# Minibinder mutations against Staphylococcus restriction endonuclease subunit S

Target sequence: MKIKLQQKINIISGSLISRLKQVEDGKTYDIYDQNRLAIDNDVVLDTKENYRKVTIDQKCNATKVYGGEIVLNMMSGECVIVSSINKPMILPYNYVILEPKSADILKEFIVYWFSYSDDAKSQIEESLQGSTKVKKISLQSLKSFEIEVPTLRKQEVLSKIFKKRKDLKRLQQQKELLERKKMSLVLKELEV

Starting binder: DDDDDDILALFLSDDLTEEQVDFISDWVFIKMAGLSPEEADALLEFLFDVDDDNRRRRRRRRR

Here is the predicted structure of the unmutated complex.
């Protein structure tokens, strides 16, 4: 049975960074960005993480994202579970947090649906084509996305397969990175 | 082959045990490990789509 996304999932908008009042004596946060999204999607980076920062006072009500939460990029349709982080990050406006309302829909299934289902791909494509100036999924469109939720056991199968696929992909990227580093060392050895 | 068809039929069933969930996921992982990245992504797309199509066919036959 197809349902509207908002029936099972809370959608929490990110913050407009330009609206945040920065102060010198506040708390400093890293800003979630596409590099972080790539890390959360198990893309192997060979450089250190370096994030834009914002310093805001504690009364500023900026959207924060924590490890284990689902993030959706509203401009691309990319969807990930945020990996373990020590401190929350400030989430910019082009992202949303997707929060399951109950245990009858798994976080991993949501990410899998956005990543692999034809229904998600079609609805994302239609939403982006309907945008005039800025190609972005609107919040209202996202709330109305239709999703068919299988039984919890089938969600568990798909979630486990998805996790294993991500692990395999990460290992292949690590192997490729090491092969390139090995080749670079060999070429340096041949230089006169 | 015949084993892959049996695993697919099991995945499409309505009543999976926790043991069957683990078995199916491990079977598919072994298959993925022998595939190119593009083929593995296609397998993931296939598994969701085949279950969705099966639920739609079952509804149409019941009406």
């Amino acid at each position: 049975m197809k349902i509207k996304l908002q029936q099972k999932i809370n959608i929490i908008s990110g913050s407009l960074i330009s609206r945040l009042k920065q102060v010198e004596d506040g708390k400093t946060y890293d800003i979630y960005d596409q590099n972080r999204l790539a890390i959360d999607n198990d893309v192997v980076l060979d450089t250190k993480e370096n994030y834009r920062k914002v310093t805001i006072d504690q009364k500023c009500n900026a959207t924060k994202v924590y490890g284990g939460e689902i993030v959706l990029n509203m401009m691309s349709g990319e969807c990930v579970i945020v990996s373990s982080i020590n401190k929350p990050m400030i989430l910019p406006y082009n992202y949303v947090i997707l929060e399951p309302k109950s245990a009858d829909i798994l976080k991993e299934f949501i990410v899998y649906w956005f990543s692999y289902s034809d229904d998600a791909k079609s609805q994302i494509e239609e939403s982006l084509q309907g945008s005039t100036k800025v190609k972005k999924i609107s919040l209202q469109s996202l709330k109305s996305f239709e999703i068919e939720v299988p039984t919890l056991r089938k969600q568990e199968v798909l979630s486990k397969i998805f996790k294993k696929r991500k692990d395999l992909k990460r290992l292949q990227q690590q192997k490729e990175l090491l092969e390139r580093k090995k080749m670079s060392l060999v070429l340096k050895e041949l230089e006169v | 082959d015949d084993d892959d068809d049996d695993i697919l039929a099991l995945f499409l069933s309505d009543d999976l045990t926790e043991e069957q969930v683990d078995f199916i996921s491990d079977w598919v992982f072994i298959k993925m490990a022998g595939l190119s990245p593009e083929e593995a992504d296609a397998l993931l797309e296939f598994l969701f789509d085949v279950d969705d199509d099966n639920r739609r066919r079952r509804r149409r036959r019941r009406r």

All structures and binding effects below were computed, and none was tested experimentally.

## Round 1

Entry for L16->G and E45->L: predicted binding deteriorated relative to the parent, the best design so far. Binder loop residue L16 had packed against target R153 and hydrogen-bonded to it through the backbone. Binder E45, in helix 3, had touched target Y116 and formed a salt bridge with K121. The variant could not be placed reliably, leaving the responsible mutation unknown.

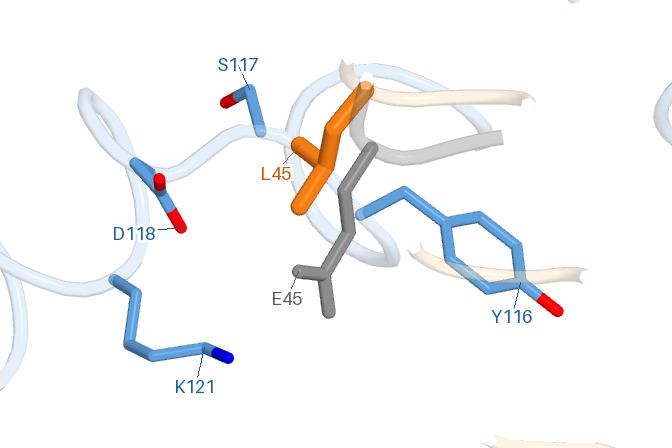
E45->L near target Y116 and K121, with the old side chain gray, the new one orange and target residues blue. These views use one predicted model apiece and draw its polar contacts as dashes; the discussion ignores those that don't recur across predictions.

## Round 2

The predicted outcome of M32->G and R55->F for target engagement was a loss. Glycine removed helix 2 packing against target I161 and R165, while phenylalanine could not keep helix 3's salt bridge to target E148. Either might have mattered, but the binding geometry was uncertain.

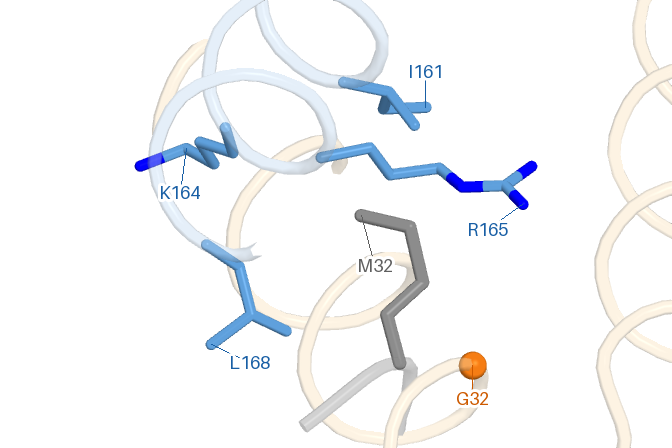
M32->G beside target I161, K164, R165 and L168.

## Round 3

Note on F11->H and D14->E: modeled affinity weakened. Binder F11, in helix 1, had rested on target V157 and L158, whereas loop residue D14 only grazed the target. Polar histidine plausibly suited that hydrophobic patch less well, though no dependable model supported this inference.

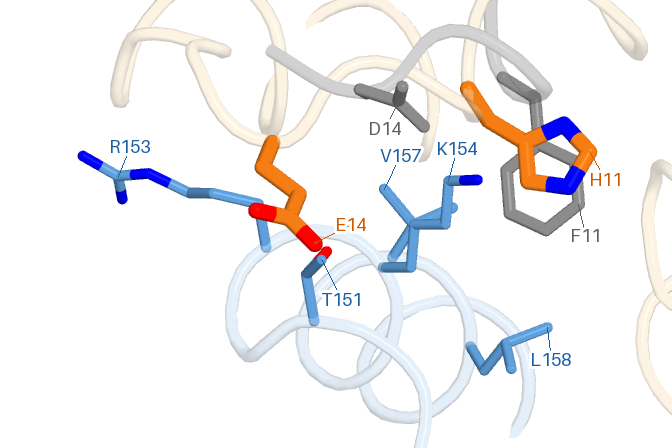
F11->H and D14->E overlaid on the parent's pose, near target T151, K154, V157 and L158.

## Round 4

Entry for L16->F and A33->M: predicted binding stayed about level with the parent. Binder F16 spread across target R153, K154 and V157, while M33, in helix 2, found no lasting contact. The binder shifted, losing backbone hydrogen bonds from its L12 and S13 to target K154, which perhaps offset the added packing.

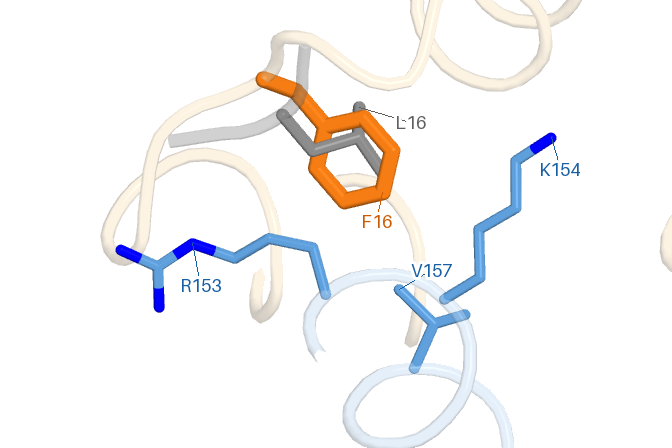
L16->F beside target R153, K154 and V157.

## Round 5

For L16->F with E18->H, the computed outcome was essentially no change. Binder F16 again broadened its packing, and H18, in helix 2, hydrogen-bonded to target E156. The binder again shifted and lost the same backbone bonds to target K154, suggesting that the ring traded one set of contacts for another.

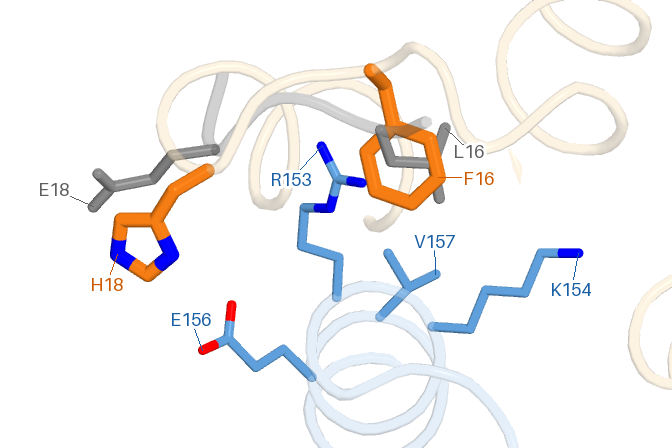
L16->F and E18->H with target R153, K154, E156 and V157.

## Round 6

Note on R56->N and R59->A: predicted affinity remained about the same. These helix 3 arginines had formed salt bridges with target D119 and E148, respectively, although binder R56 also lay near the like-charged target K2. The bridges appeared dispensable, but the variant's placement was too uncertain for a firm conclusion.

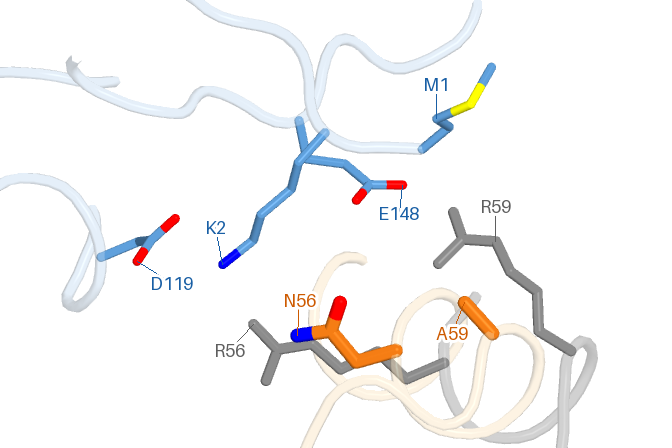
R56->N and R59->A near target M1, K2, D119 and E148.

## Round 7

Entry for L16->Y and L44->E: against the parent, predicted binding declined. Binder L44, in helix 3, had nestled among target Y112, Y116, I161, F162 and R165. Burying a carboxylate in that largely hydrophobic pocket was probably costly. However, no reliable pose emerged, and the loop tyrosine could also have contributed.

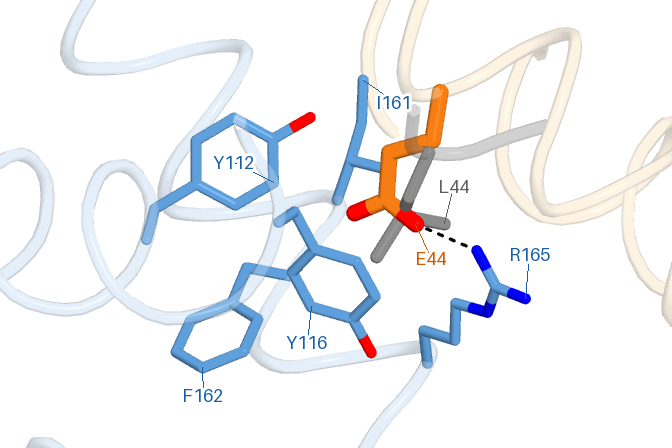
L44->E among target Y112, Y116, I161, F162 and R165.

## Round 8

The predicted outcome of F48->M and D52->M, both in helix 3, was a large improvement. Binder M48 kept phenylalanine's contacts with target F109, Y112, W113 and S117. Binder D52 had sat near the acidic target residues D119 and E148; neutral M52 packed on D119 instead. Binder D49 also gained a hydrogen bond to target D118's backbone. Relief of repulsion and a more flexible fit against the aromatics were both plausible, but could not be separated. This variant became the parent.

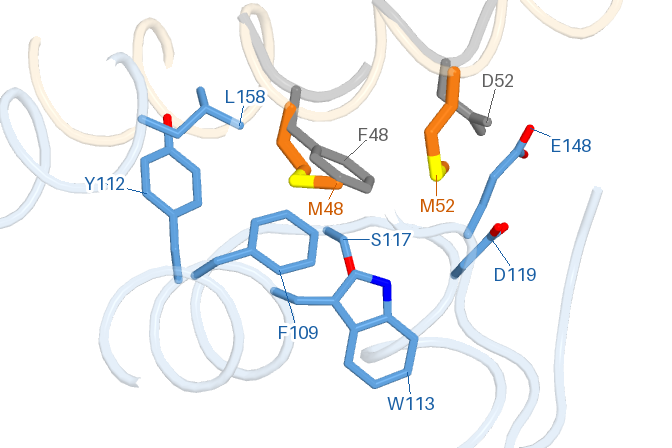
F48->M and D52->M with target F109, Y112, W113, D119 and E148.

## Round 9

Note on F29->K and E45->A: modeled affinity improved. In helix 2, binder F29 had packed on target K164 and L168; K29 lay against K160 and K164. Binder A45 kept contact with target Y116 but gave up the K121 salt bridge, while binder L44 gained packing on target F162. These contacts did not clearly explain the gain, especially with a lysine added among lysines. Both mutations were carried forward.

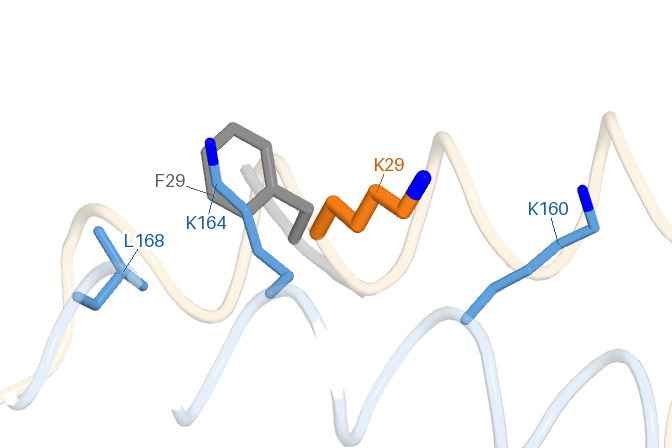
F29->K near target K160, K164 and L168.

## Round 10

Entry for D41->Q and L44->V: predicted binding fell far below the parent's. Binder D41, in helix 3, had hydrogen-bonded to target Y116 and formed a salt bridge with R165. Glutamine removed that charge, while valine, shorter and less helix-friendly than leucine, may have underfilled the neighboring pocket. With no trustworthy pose, both explanations remained tentative.

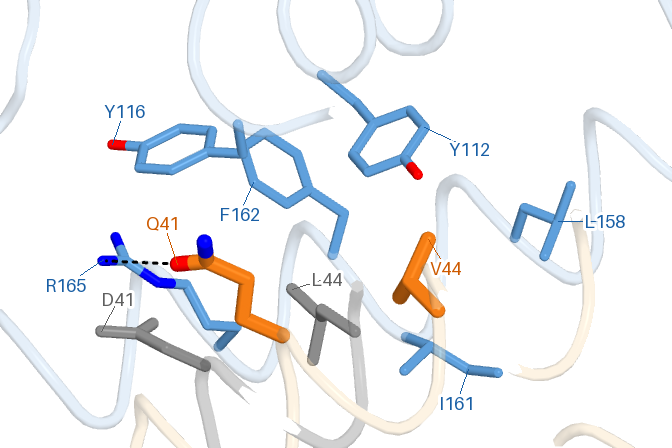
D41->Q and L44->V with target Y112, Y116, I161, F162 and R165.

## Round 11

For D49->N with R59->M, the expected outcome for target engagement was an improvement. Binder D49, in helix 3, had hydrogen-bonded to target D118's backbone despite their matching charges. N49 kept that bond and added bonds to target Y116's backbone and D118's side chain. Binder M59 lost the salt bridge to target E148 and only brushed target M1. The neutral amide seemed the likelier contributor, though it was not tested alone. The pair joined the parent.

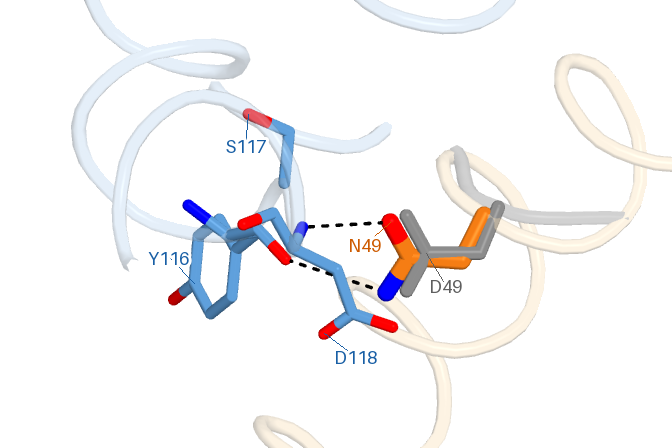
D49->N beside target Y116, S117 and D118.

## Round 12

Note on V21->M and V28->A, both in helix 2: predicted affinity weakened. Binder M21 still touched target R153, E156, V157 and K160, and A28 still touched target I161. Elsewhere, binder L16's packing moved from target R153 to V157, and binder M32 lost target I161. The longer methionine may have disturbed the helix's seating.

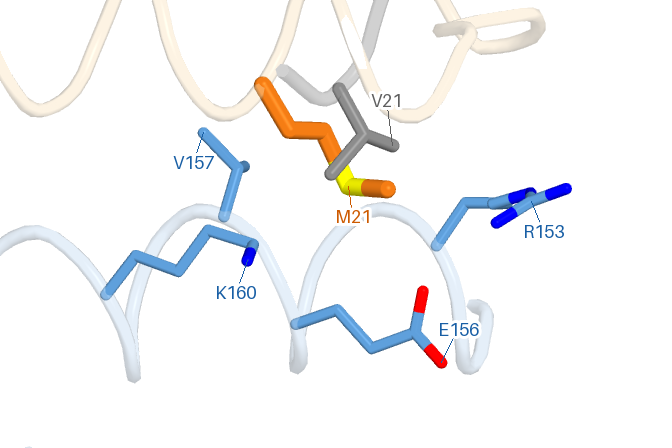
V21->M against target R153, E156, V157 and K160.

## Round 13

Entry for D14->E and S25->A: computed binding held roughly steady against the parent. Binder E14 made no persistent contact. In helix 2, A25 retained serine's packing on target K160 and added K164, suggesting that the hydroxyl was unnecessary. Other contacts came and went without evident net benefit.

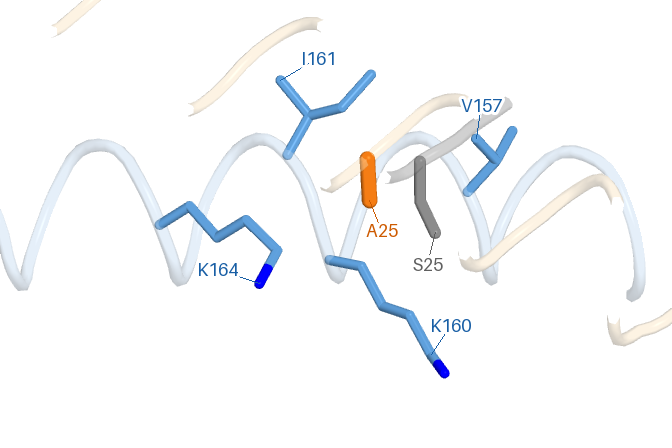
S25->A near target V157, K160, I161 and K164.

## Round 14

The predicted outcome of V21->M and F23->E was a large loss. Binder M21 kept valine's partners, but binder L16 again lost its packing on target R153. Position 23, in helix 2, had no regular target contact before or after. Interface contacts did not explain the size of the drop; replacing phenylalanine with a charge may have destabilized the binder's own fold.

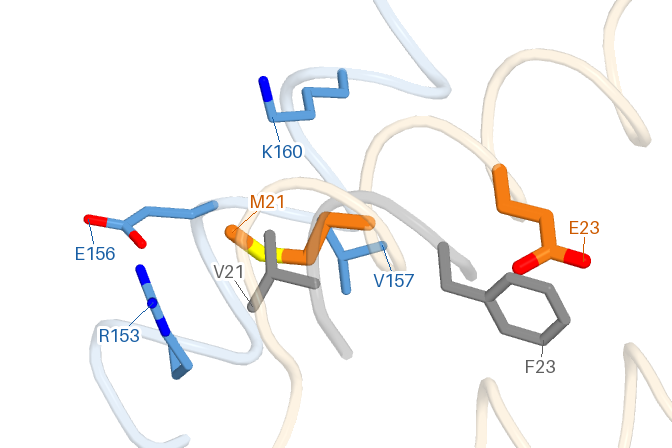
V21->M and F23->E, with target R153, E156, V157 and K160.

## Round 15

Note on S25->A and V28->A: modeled affinity was left about as it was. The binder's alanines preserved packing on target K160 and I161, respectively. Binder M32 lost target I161 here too, so that loss alone probably did not explain round 12. Tolerance of A28 pointed toward V21->M as the likelier liability there.

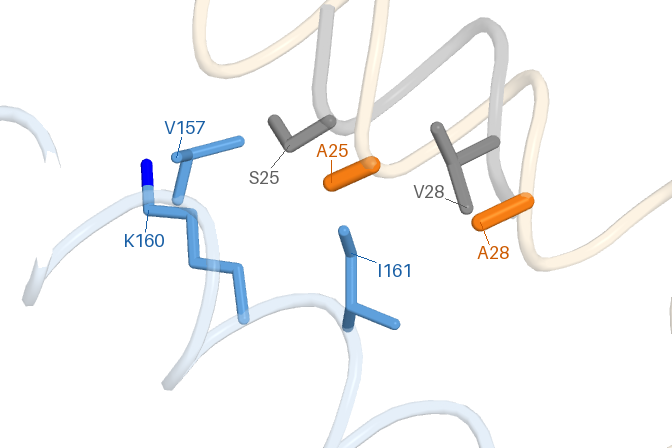
S25->A and V28->A beside target V157, K160 and I161.

## Final design and target preferences

The best design came from round 11 and carried F29->K, E45->A, F48->M, D49->N, D52->M and R59->M. It had a confidently modeled interface and was predicted to bind far better than the starting binder.

Final binder: DDDDDDILALFLSDDLTEEQVDFISDWVKIKMAGLSPEEADALLAFLMNVDMDNRRRRMRRRR

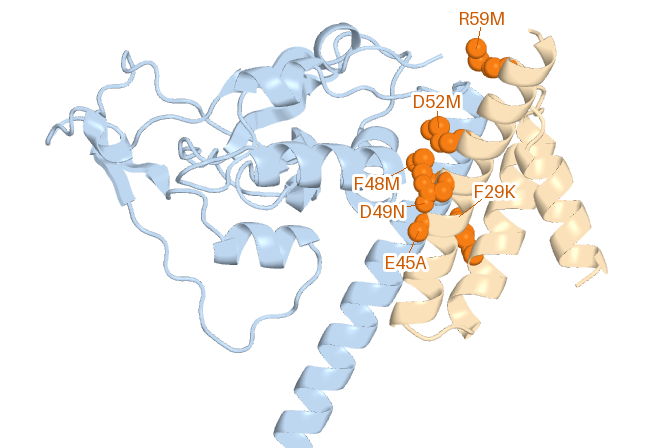
The final complex, with the target pale blue, the binder pale orange and side chains differing from the start as orange spheres.

The predictions favored a hydrophobic center: binder L44 among target Y112, Y116, I161 and F162, and M48 against target F109, Y112 and W113. Binder F11, V21 and M32 extended this packing along the target helix bearing V157, L158 and I161. Around it, the favored design kept acidic binder residues opposite basic target residues: D22 with K160, D41 with R165 and D51 with K154. Binder R55 paired with target E148, and the backbone of binder residues 11 to 13 hydrogen-bonded to target K154.

Near the acidic target residues D118, D119 and E148, the predictions favored neutral side chains over aspartate: a hydrogen-bonding amide at binder position 49 and methionine at 52. Alanine sufficed at binder positions 25, 28 and 45.

Because mutations came in pairs, individual preferences remained inferences. The predictions argued against a charged or shorter residue at binder position 44, a longer one at 21, glycine at 16 or 32, polar replacements for F11 or F23, and loss of D41's charge.